A tryptophan, the only one in the chain, sits among the leucines and alanines of this target's N-terminal helix. The target is an Fe2OG dioxygenase domain-containing protein from an unclassified Caudoviricetes phage, possibly just one domain of it, and the binder is an 89-residue minibinder.

Target sequence: MPKALREVLWALAPDIERCPLGEVCVNRYEPGTGMPEHIDRAYYRHNMVIALNDDGDGIEISGVFHQDRPGEGVVFPIKSEPHGVPPVSKRRYVLIYLYN

Starting binder: RRRRRFDRFLLAFRRRRSFFLDDDDDEQTADLLLLLAHLKAAKELMKAKRKKRGAPSPFRPFLRFLRKVLERAFDSAPFGDGDVFVFRR

Every structure and binding outcome here comes from computation rather than experiment. The starting binder has no reliable docked position. Each candidate carries substitutions in the binder and is compared with the incumbent, the best design up to that point.

L63->N/R89->M is predicted to leave binding about the same. Neither the polar residue in the binder's third helix nor the uncharged C-terminus yields a settled pose, so the starting design stays.

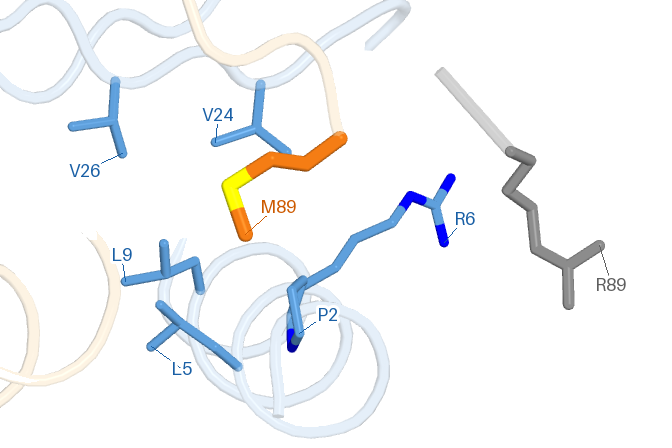
R89->M near target R6, L9 and V24, with the old binder laid onto the new pose; old side chains are gray, new ones orange and target residues blue. Throughout, dashed lines are the polar contacts of just the one model drawn; the text follows the consensus of the predictions, so the two can differ.

F59->Y/F85->W makes no appreciable difference to predicted binding. The loop and strand positions both remain aromatic, the placement remains uncertain, and the pair is dropped.

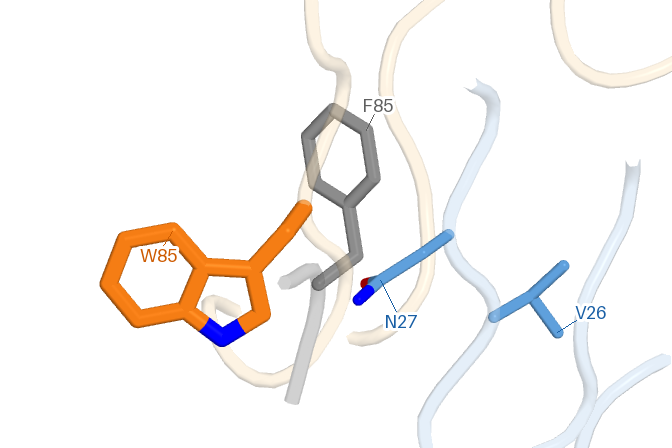
F85->W beside target V26 and N27.

With P78->G, predicted stability is essentially unchanged. Glycine should loosen the loop leading to the binder's strand, but no dependable interface emerges, and proline stays.

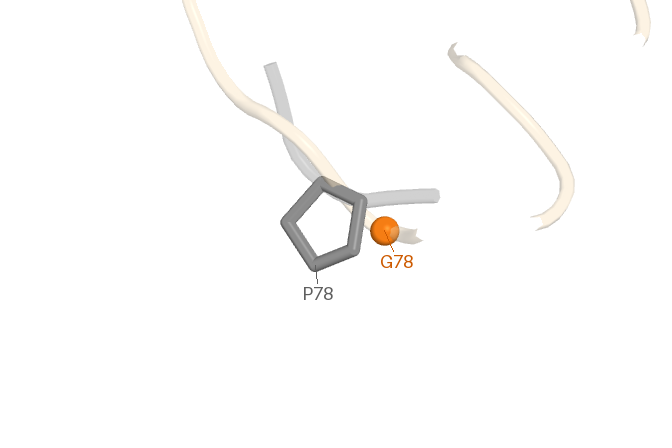
P78->G, with no target residue close enough to draw.

F59->L is predicted to stabilize the complex. The binder now docks credibly, with L59, in the loop before its third helix, grazing target G71. So light a contact hardly explains the gain, though leucine may fit where phenylalanine and tyrosine are too bulky. This becomes the incumbent.

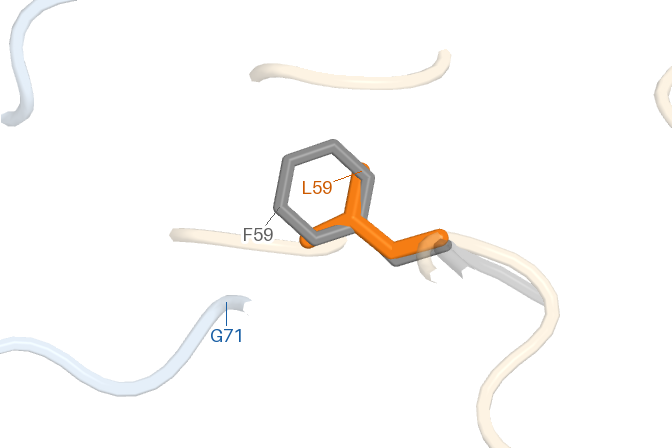
F59->L next to target G71.

F62->N is predicted to diminish binding. In the incumbent, this third-helix phenylalanine rests against target L12; with asparagine, the pose becomes unreliable. A small amide is probably a poor partner for leucine, and may also weaken the binder's core. F62 is retained.

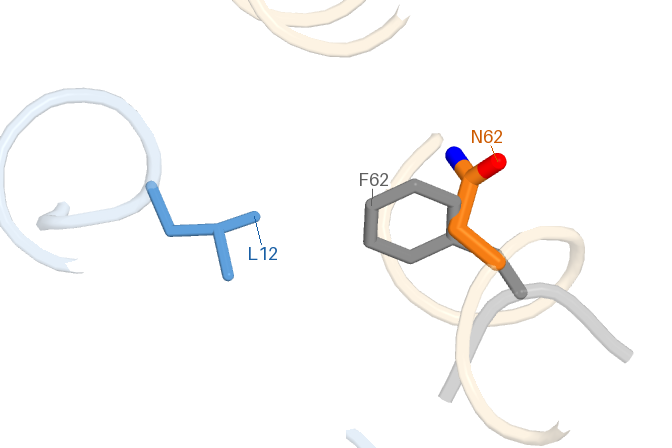
F62->N near target L12.

The combination L32->S/A77->L/D83->Y is predicted to destabilize the complex, and the docking is again uncertain. Binder L32, in the second helix, had covered target A4 and L5, while strand residue D83 had a backbone hydrogen bond and a salt bridge to target R28. Loop residue A77 had no consistent partner. Losing either the nonpolar cover or the charge could be responsible, and none is kept.

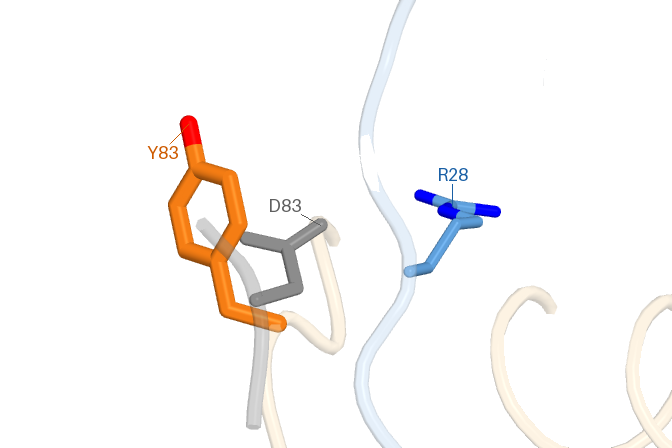
D83->Y beside target R28.

D83->N/V84->G is also predicted to diminish binding, leaving no trustworthy pose. Asparagine cannot form the salt bridge to target R28, and glycine removes the side chain that lay against target C25. Glycine is a poor strand former too, so the charge alone cannot be blamed. The incumbent stands.

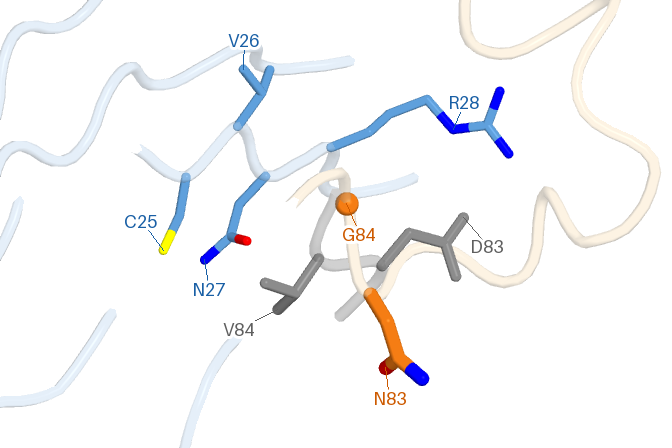
D83->N and V84->G along target C25, V26, N27 and R28.

E71->D/G82->N/F85->I is predicted to boost binding. Where the third-helix glutamate only leaned on target Y93, the shorter aspartate also hydrogen-bonds to it and forms a salt bridge with target R91. Binder N82 turns a glancing contact with target R28 into a hydrogen bond involving backbone. I85 gives up the ring's packing on target V26 and R28 but keeps the backbone pairing with V26. The new polar contacts plausibly outweigh the losses, which include binder D83's salt bridge. All three substitutions carry forward, with the credit shared.

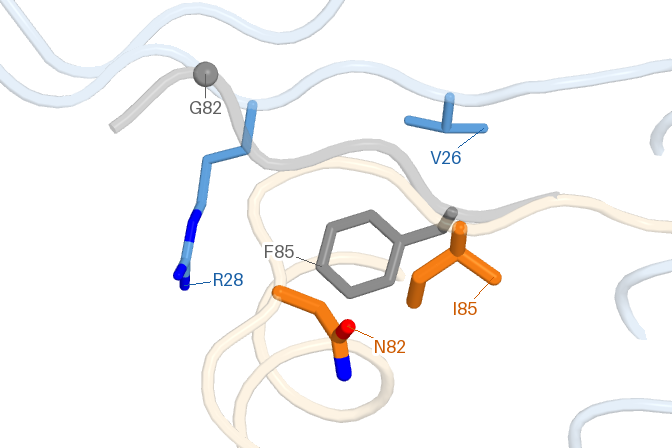
F85->I and G82->N beside target V26 and R28.

L11->R/A42->L is predicted to stabilize the complex greatly. In the binder's second helix, alanine scarcely reached target L12, whereas leucine packs against it. Neighbouring K43 gains a hydrogen bond to the backbone of target A13 and a salt bridge with target D15. Position 11, in the first helix, has no lasting target contact either way. Better coverage of L12 is the natural reading, though R11 could help indirectly. The pair enters the incumbent.

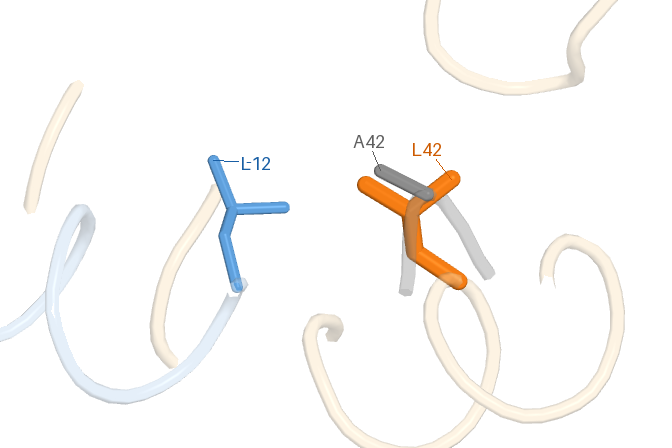
A42->L against target L12.

For T29->L/D83->F, the prediction is sharply diminished binding. Second-helix T29 had brushed target M1 and A4; leucine finds no regular partner. F83 keeps the backbone bond and packing with target R28 but loses the salt bridge, which is present again in the incumbent. Escaping the like charge of target E30 apparently does not compensate. Every replacement of D83 has fared poorly, though always alongside other substitutions, and this pair is discarded.

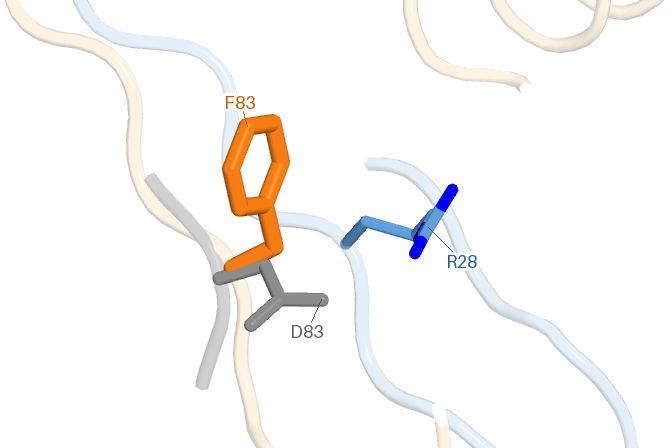
D83->F beside target R28.

K49->L/L63->I/F87->L is predicted to destabilize the complex severely. The second helix loses K49's salt bridge to target E72, along with its unfavourable proximity to target R69. I63 still meets target L52 and P70 but no longer G71. On the binder's strand, L87 preserves the backbone hydrogen bonds and reaches target M1, yet loses target L5 and V26, suggesting that the ring fills this hollow better. Any of these could matter, and none is adopted.

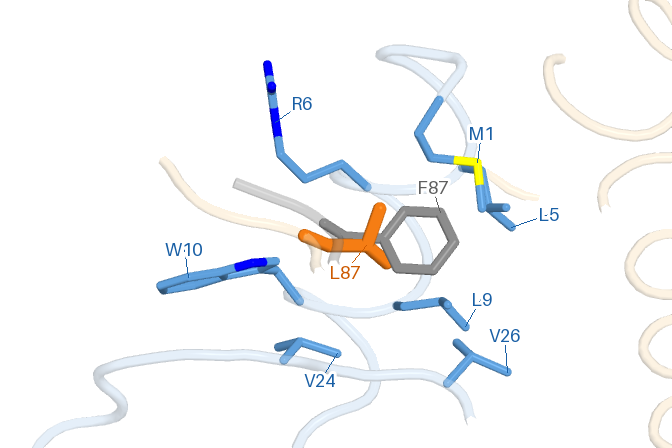
F87->L among target M1, L5, R6, L9, W10, V24 and V26.

R67->N alone is predicted to diminish binding markedly. Asparagine keeps the hydrogen bond to the backbone of target L52 and adds one to target N53, but loses the packing on target L52 and Y93. Arginine's long stem therefore seems to matter at this third-helix position, and it stays.

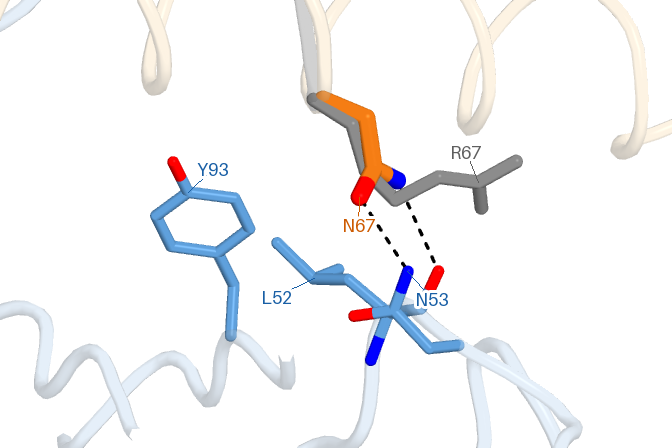
R67->N near target L52, N53 and Y93.

F13->P brings a large predicted destabilization. Neither residue holds a steady target contact, yet the pose shifts, and binder L32 and L36 lose target V8 and E7, respectively. Proline probably disrupts the first helix and disturbs the interface from a distance. It is not kept.

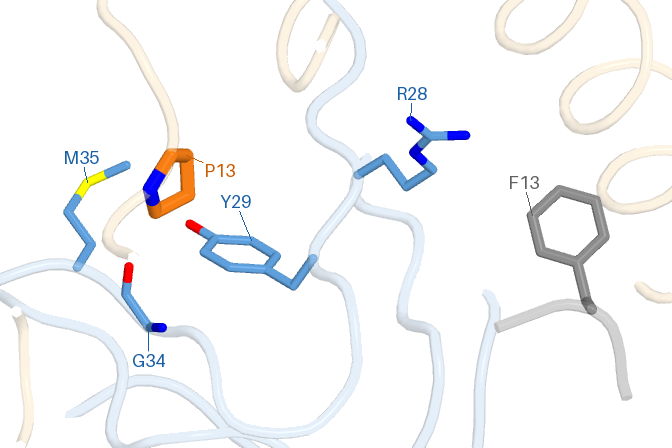
F13->P with target R28, Y29, G34 and M35, the old binder laid onto the new pose.

D81->G is predicted to diminish binding steeply. This loop aspartate had no persistent partner, and glycine merely skims target R28. Farther away, binder S57 lets go of target G71, and binder L59 of target L12. The local contacts do not explain this, although extra loop flexibility might. The incumbent is unchanged.

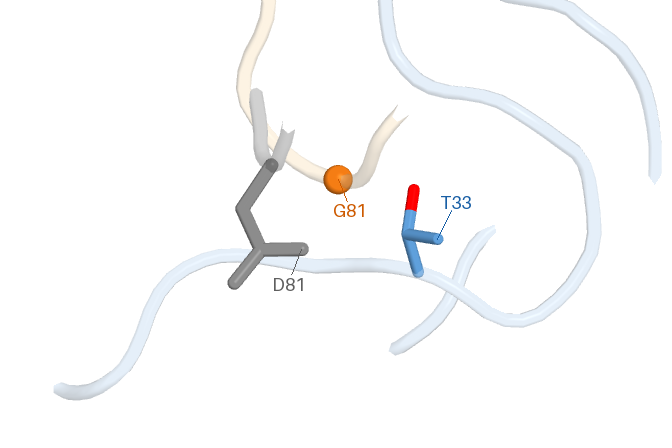
D81->G near target T33.

R60->K/D75->N/R89->K is predicted to destabilize the complex substantially. In the third helix, K60 loses arginine's salt bridge to target D54 and its packing on target P70, while position 75 stays on the fringe of target R28. Terminal K89 still lies against target W10 but misses the salt bridge to target E7. Arginine's reach and broad guanidinium may matter beyond charge, though the effects are not separated. The set is dropped.

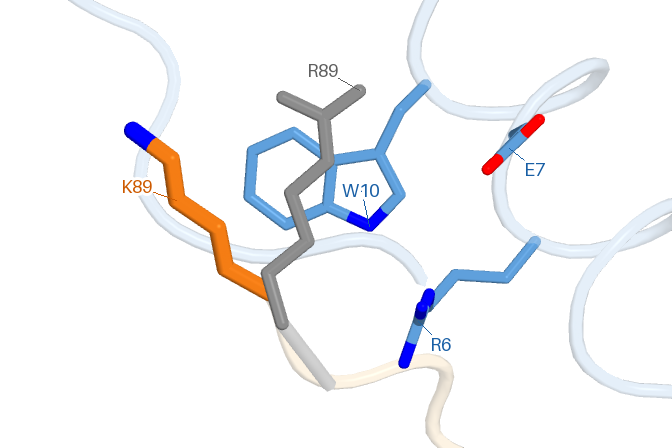
R89->K beside target R6, E7 and W10.

With D25->E/D81->G, binding is predicted to diminish greatly. Second-helix residue 25 packs against target M1 as either acid, and G81 has no stable contact. Binder S57 again releases target G71, as with D81->G alone, which points to the glycine without clearing E25. Neither is retained.

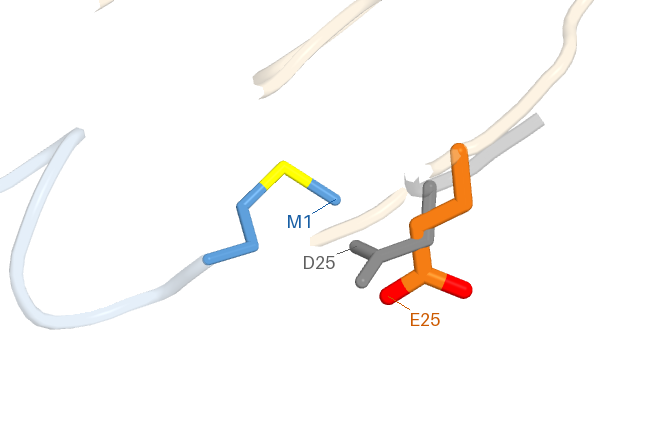
D25->E next to target M1.

The best design overall combines F59->L, E71->D/G82->N/F85->I and L11->R/A42->L. It has a confidently modelled interface and is predicted to bind far better than the start.

Final binder: RRRRRFDRFLRAFRRRRSFFLDDDDDEQTADLLLLLAHLKALKELMKAKRKKRGAPSPLRPFLRFLRKVLDRAFDSAPFGDNDVIVFRR

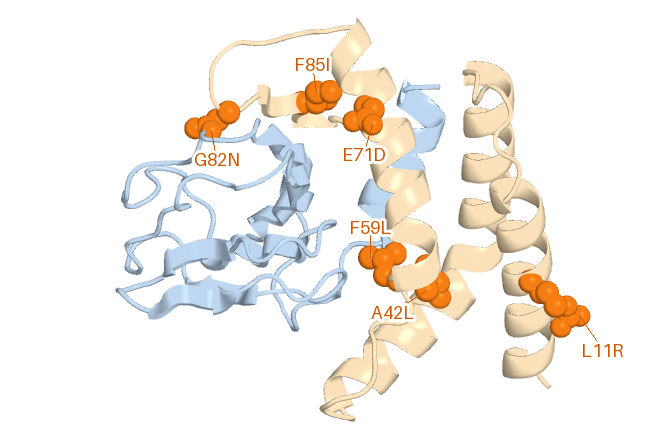
The final complex, with the target pale blue, the binder pale orange and side chains that differ from the start as orange spheres.

The predictions favor a binder that covers the target's N-terminal helix with aliphatic side chains: binder L32, L36, L39 and L42 span target A4 through L12, and L59 meets both L12 and G71. They also favor a strand whose backbone pairs with target V24, V26 and R28 through binder F87, I85 and D83. An aromatic ring at 87 appears to suit the hollow lined by target L5, L9, V24 and V26.

Around that core, the models favor matched charges: binder K43 with target D15, K49 with E72, R60 with D54, D71 with R91, D83 with R28, and R89 with E7. Position 67 seems to need a long side chain that can both hydrogen-bond to target L52 and lie against Y93. The predictions disfavor asparagine at 62 or 67, proline at 13 and glycine at 81. Less certainly, since these changes came in groups, they disfavor neutralizing D83, shrinking L32, V84 or F87, and trading the salt-bridging arginines for lysine.